# Mutating a minibinder against Variovorax cellulose synthase

The starting design was a 92-residue minibinder that lay with its first helix against cellulose synthase from Variovorax.

Target sequence, possibly a single domain: METGATFIDYYDKKSCSSQWLEFNRGMAAELSAGLPPEDLRQLFCRVGQHFAQALPIPPCRTLEELQDRFNEHWDRIDWGFTVLSEESDGVAITHACSPIAMAFGPETTGWSVGFFEGVYQAWFDSQRMPASLRVQALKTAAAQGEPRVDLRLSKVAA

Starting design: SPKPDLDKFTKYDLYEKNVVRRASRLFKENAGDGDEEKIEKLKALVASKGFEPFFGDEVLNFVLEEHKKYPNDNLELFEKVKAKLAEVERRQ

All structures and binding outcomes here were computed, not measured in a laboratory.

Along helix 1, the binder's Tyr12 and Tyr15 covered target Phe7 and Ile8, while its Arg21, Arg22 and Arg25 formed salt bridges with target Asp75. From the binder's loops, Leu6, Phe51 and Phe54 added nonpolar contacts. Each trial changed the working design, meaning the best design so far.

## Trial 1: p.Glu16Leu

The p.Glu16Leu variant's predicted affinity was higher than the starting design's. On helix 1, glutamate had only grazed target Phe7, whereas leucine packed against it. A nonpolar side chain probably suited that ring better, and the mutation was kept.

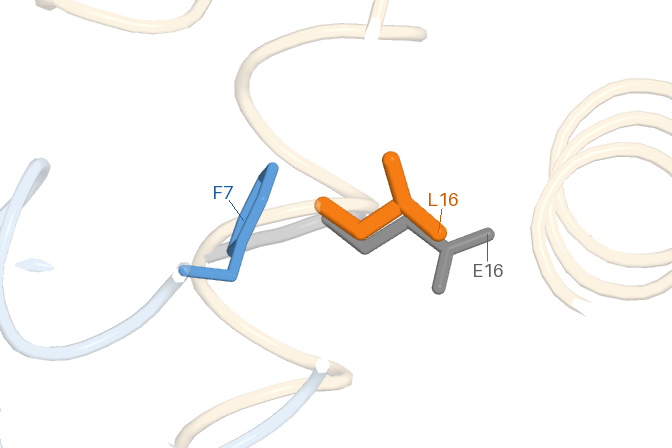
p.Glu16Leu beside target Phe7, with the old side chain gray, the new one orange and target residues blue. Each close-up shows one of several predicted models, with close polar atoms joined by dashes; a bond that most other predictions lack is treated as absent in the text.

## Trial 2: p.Tyr15His

In the prediction, p.Tyr15His made for a worse binder and was dropped. Histidine retained most of tyrosine's packing but lost the hydrogen bond to target Asp12, a plausible cause. Binder Leu6 also lost its contacts.

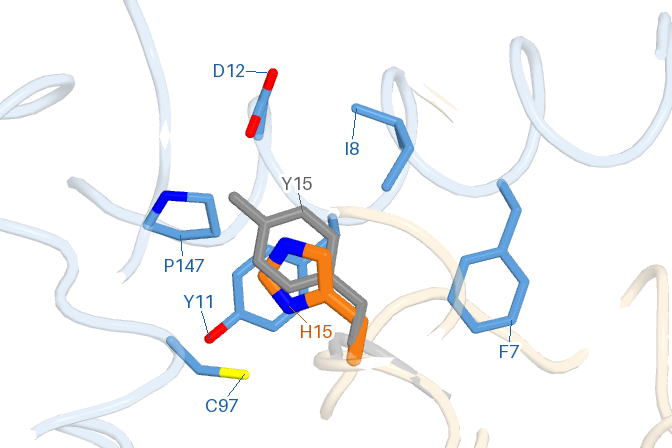
p.Tyr15His among target Phe7, Tyr11, Asp12 and Pro147.

## Trial 3: p.Arg25His

Introduced into the working design, p.Arg25His produced essentially no change in computed binding. Arginine had bonded to target Asp75 and the Asn71 backbone, while histidine made no lasting contact. Those bonds seemed dispensable, though arginine stayed.

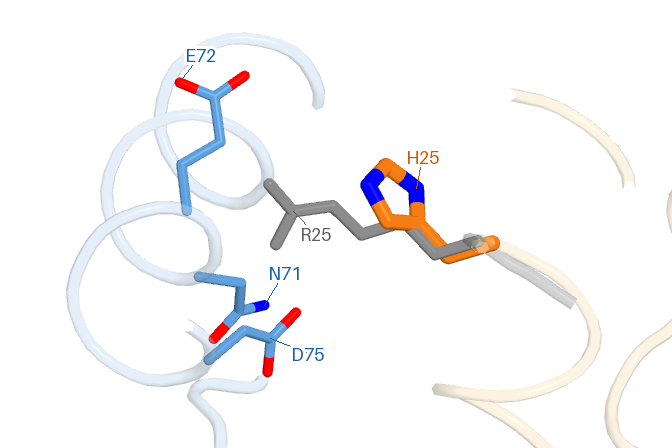
p.Arg25His near target Asn71, Glu72 and Asp75.

## Trial 4: p.Phe54Tyr

Modelled with the target, the p.Phe54Tyr variant seemed no different as a binder. Both rings touched target Thr3, Thr6, Phe7 and Tyr10. Tyrosine's added hydrogen bond to the Phe7 backbone brought no evident benefit, and phenylalanine remained.

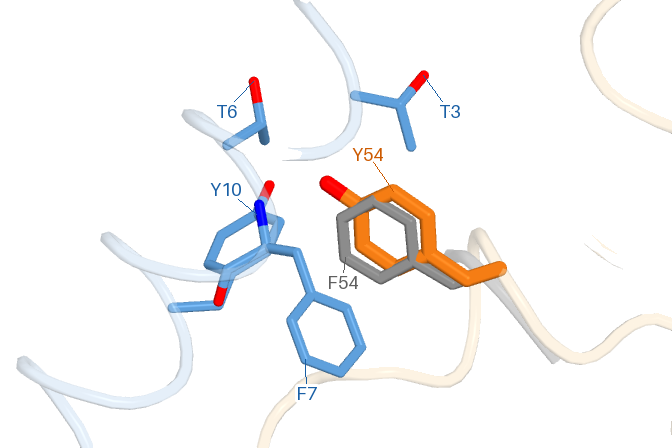
p.Phe54Tyr with target Thr3, Thr6, Phe7 and Tyr10.

## Trial 5: p.Gly50Gln

Against the working design, p.Gly50Gln roughly tied on predicted binding and was set aside. The loop glycine had scarcely reached target Tyr10 and Lys14. Glutamine rested on both, apparently to little effect.

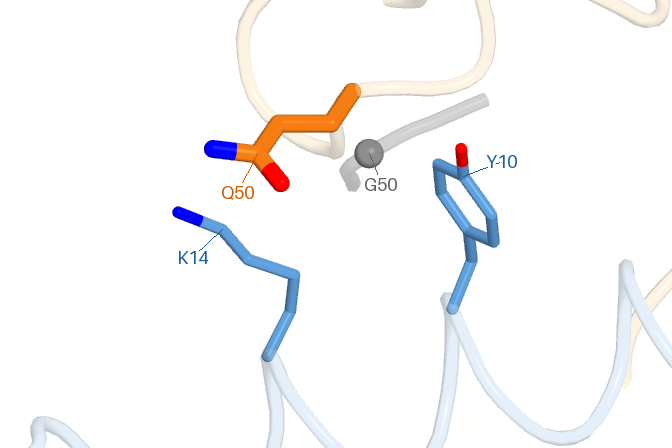
p.Gly50Gln beside target Tyr10 and Lys14.

## Trial 6: p.Asn18Phe

When p.Asn18Phe was introduced, the modelled complex was far weaker. On helix 1, asparagine had hydrogen-bonded to target Tyr11. Phenylalanine lost that bond and pressed against target Asp78, while binder Arg22 lost its salt bridge to target Asp75. Covering polar groups without bonding to them may have been costly. Asparagine stayed.

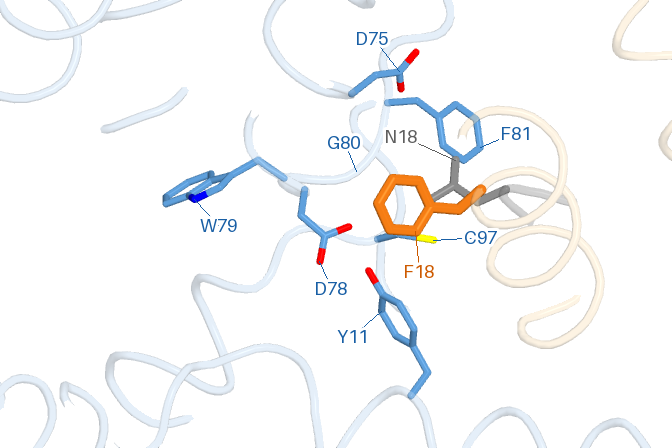
p.Asn18Phe among target Tyr11, Asp78, Phe81 and Cys97.

## Trial 7: p.Lys11Ile

The p.Lys11Ile variant's expected affinity about matched the working design's. Isoleucine preserved helix 1 packing against target Ile8 and Pro147, so lysine's salt bridge to target Asp12 appeared unnecessary. The mutation was not adopted.

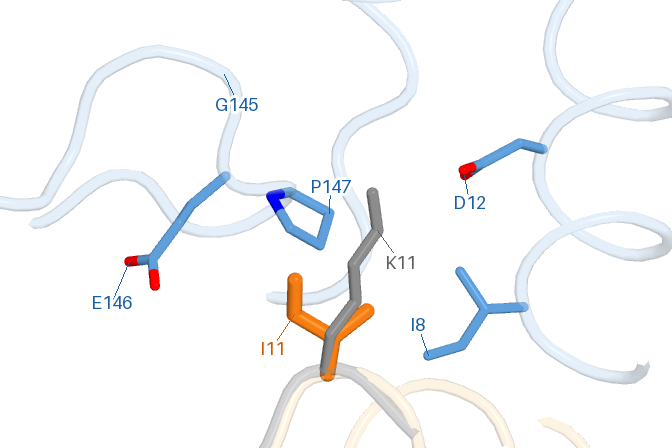
p.Lys11Ile near target Ile8, Asp12 and Pro147.

## Trial 8: p.Asn18Asp

The p.Asn18Asp mutation made for a worse predicted binder and was discarded. Aspartate kept the hydrogen bond to target Tyr11 but brought negative charge near target Asp75 and Asp78, which probably repelled it.

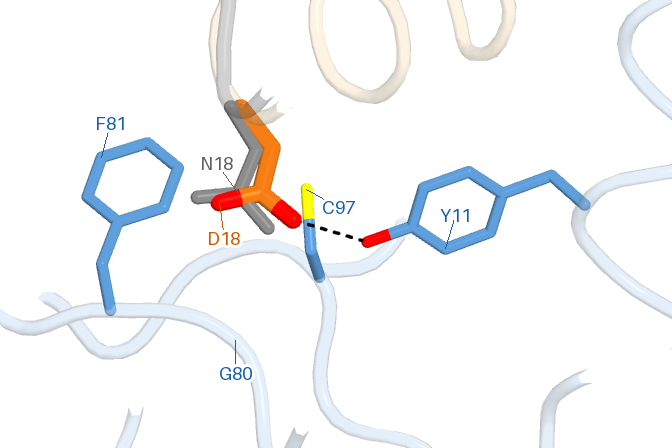
p.Asn18Asp with target Tyr11, Gly80, Phe81 and Cys97.

## Trial 9: p.Lys3Tyr

Placed in the working design, p.Lys3Tyr produced no net change in modelled binding. The loop lysine had touched target Ser85, whereas tyrosine lay against target Ala92, Ile93, Thr94 and Asp150 and formed backbone hydrogen bonds. These richer contacts did not explain the tie, and lysine remained.

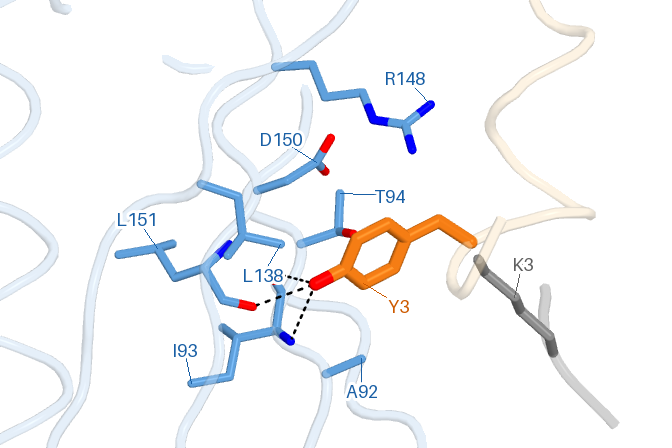
p.Lys3Tyr near target Ile93, Thr94 and Asp150, with the old binder laid onto the new pose.

## Trial 10: p.Lys17Tyr

Modelled in complex, the p.Lys17Tyr variant appeared a far stronger binder and became the working design. On helix 1, lysine had merely brushed target Phe81, while tyrosine settled against it. Contact between aromatic rings plausibly helped. Elsewhere, binder Lys3 gained a hydrogen bond to the backbone of target Leu84, and binder Leu6 left target Val83.

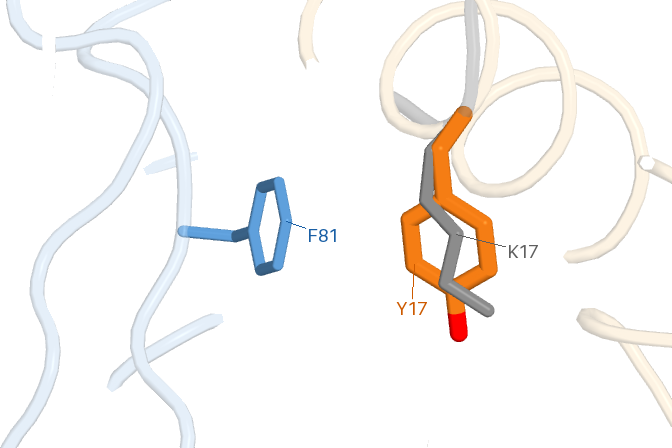
p.Lys17Tyr beside target Phe81.

## Trial 11: p.Lys11Ala

On computed binding, p.Lys11Ala drew about level with the working design and was not kept. Alanine still touched target Pro147 but gave up Ile8 and the Asp12 salt bridge, again suggesting that the lysine contributed little.

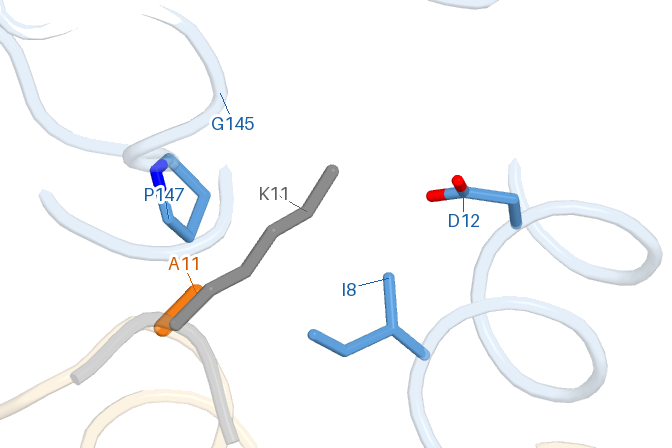
p.Lys11Ala near target Ile8, Asp12 and Pro147.

## Trial 12: p.Leu6Lys

With p.Leu6Lys, the predicted complex was weaker. Lysine kept leucine's packing against target Thr94, adding a hydrogen bond there and a salt bridge to target Asp150, but binder Asp7 lost its bridge to target Arg148. The new bonds may not have repaid that loss and the cost of drawing a charge out of water. Leucine stayed.

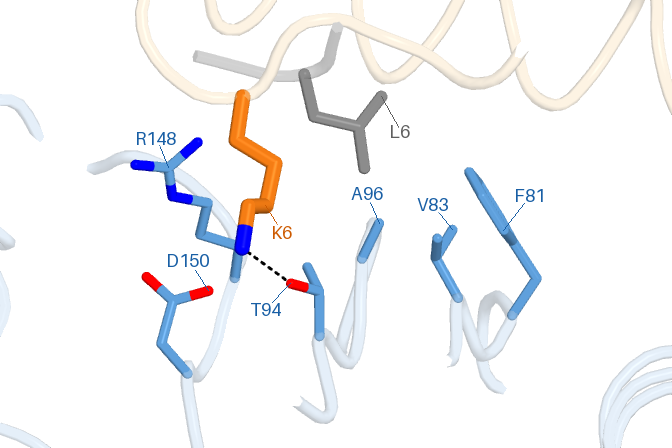
p.Leu6Lys among target Val83, Thr94, Arg148 and Asp150.

## Trial 13: p.Tyr15Arg

The p.Tyr15Arg variant's computed affinity was about the same as the working design's, so tyrosine remained. Arginine lost contact with target Phe7 and Cys97 but formed a salt bridge with target Asp12, as binder Lys11 lost its own. Keeping a bond to Asp12 may explain why arginine was tolerated where histidine was not.

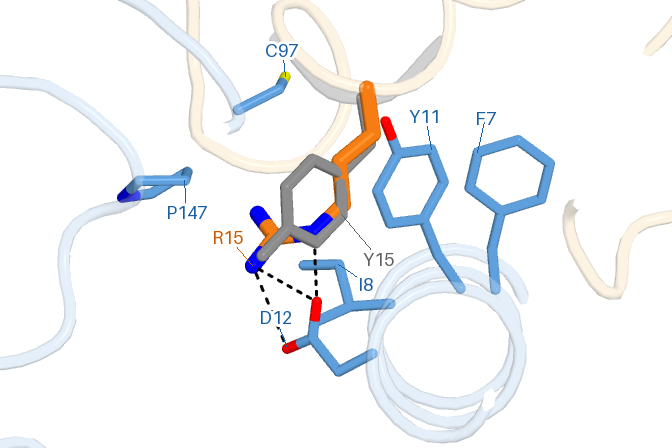
p.Tyr15Arg among target Ile8, Tyr11, Asp12 and Pro147.

## Trial 14: p.Phe51Val

In the model, p.Phe51Val made for a better binder and was carried forward. Valine held on to target Phe7 and Tyr11 while releasing Tyr10. Binder Val19 now reached target Tyr11, and binder Leu6 regained target Val83, so the smaller side chain perhaps let the surfaces fit more closely.

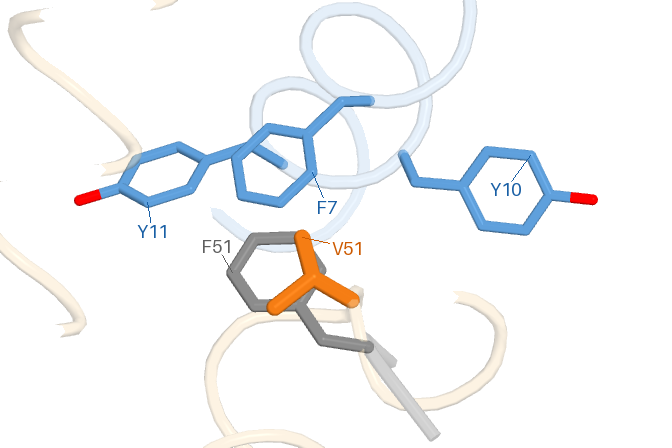
p.Phe51Val with target Phe7, Tyr10 and Tyr11.

## Trial 15: p.Asp7Gln

Added to the working design, p.Asp7Gln left predicted binding essentially unchanged and was passed over. Hydrogen bonds to target Arg148 and Asp150 replaced this loop residue's salt bridge to Arg148, possibly an even trade.

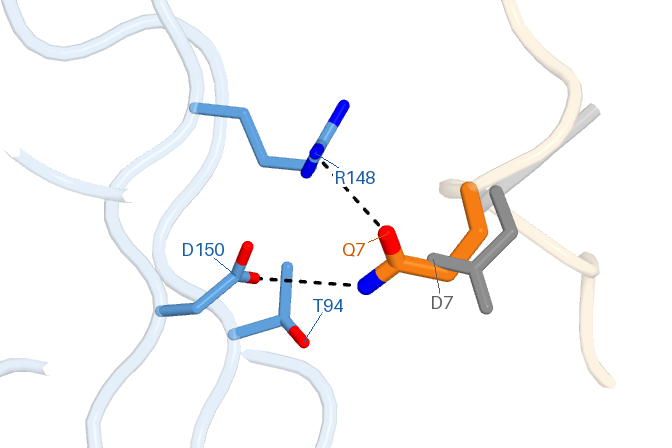
p.Asp7Gln near target Thr94, Arg148 and Asp150.

## Trial 16: p.Asn18Tyr

The p.Asn18Tyr variant, as modelled, seemed neither a stronger nor a weaker binder, and asparagine stayed. Like phenylalanine, tyrosine lost the bond to target Tyr11, but it hydrogen-bonded to target Asp78 and the Gly80 backbone. Its hydroxyl may have made the ring acceptable, although the working design had also changed between those trials.

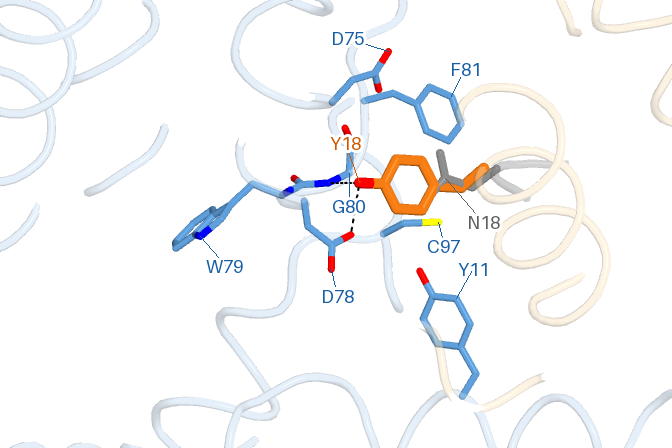
p.Asn18Tyr among target Tyr11, Asp78, Gly80 and Phe81.

## Trial 17: p.Gly50Leu

Against the working design, p.Gly50Leu lost on predicted binding and was dropped. Where glycine had made little contact, leucine leaned on target Lys13 and Lys14. This charged patch may accept polar glutamine more readily than a bulky hydrocarbon.

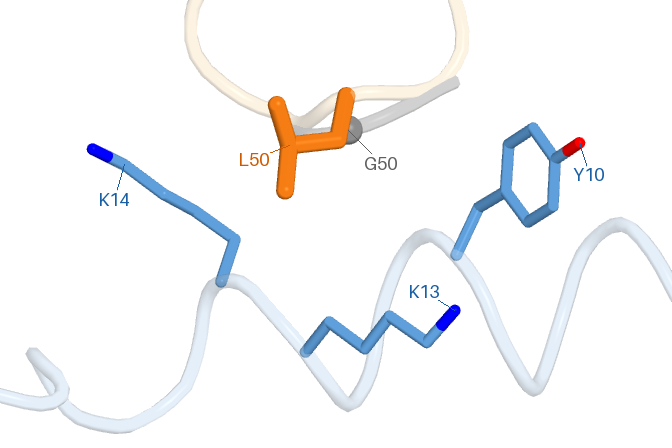
p.Gly50Leu beside target Tyr10, Lys13 and Lys14.

## Trial 18: p.Tyr12Phe

When p.Tyr12Phe was introduced, the computed complex was about as tight as before. Either ring covered target Gly4, Phe7 and Ile8, suggesting that the hydroxyl mattered little. Tyrosine remained.

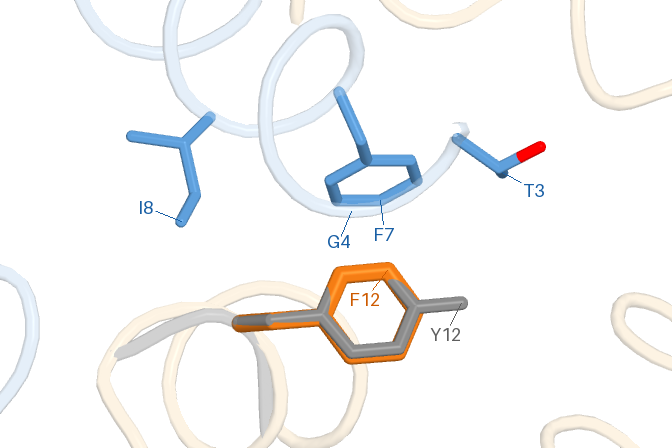
p.Tyr12Phe with target Gly4, Phe7 and Ile8.

## The final design: p.Glu16Leu, p.Lys17Tyr and p.Phe51Val

The best design overall combined these mutations and was predicted to bind far better than the start, with a confidently modelled interface.

Final sequence: SPKPDLDKFTKYDLYLYNVVRRASRLFKENAGDGDEEKIEKLKALVASKGVEPFFGDEVLNFVLEEHKKYPNDNLELFEKVKAKLAEVERRQ

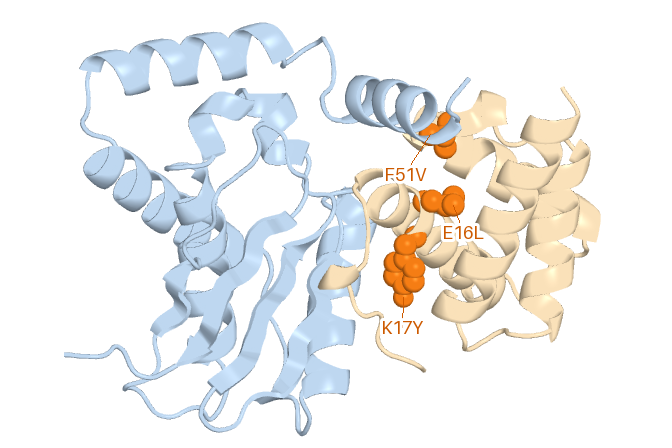
The final complex, with the target pale blue, the binder pale orange and the mutated side chains as orange spheres.

## What this target wants from a binder

The predictions favored packing against the target's aromatic residues: nonpolar binder Leu16 on target Phe7, compact binder Val51 on target Phe7 and Tyr11, and above all aromatic binder Tyr17 on target Phe81.

Around these, they favored leucine over lysine at binder position 6, a side chain at 15 able to bond with target Asp12, and an uncharged hydrogen-bonding residue at 18. Binder positions 3, 7, 11, 12, 25 and 54 tolerated the substitutions tried, and extra contacts alone did not ensure a gain.

The predictions argued against lysine at binder position 6, histidine at 15, leucine at 50, and aspartate or especially phenylalanine at 18, beside the target's acidic Asp75 and Asp78.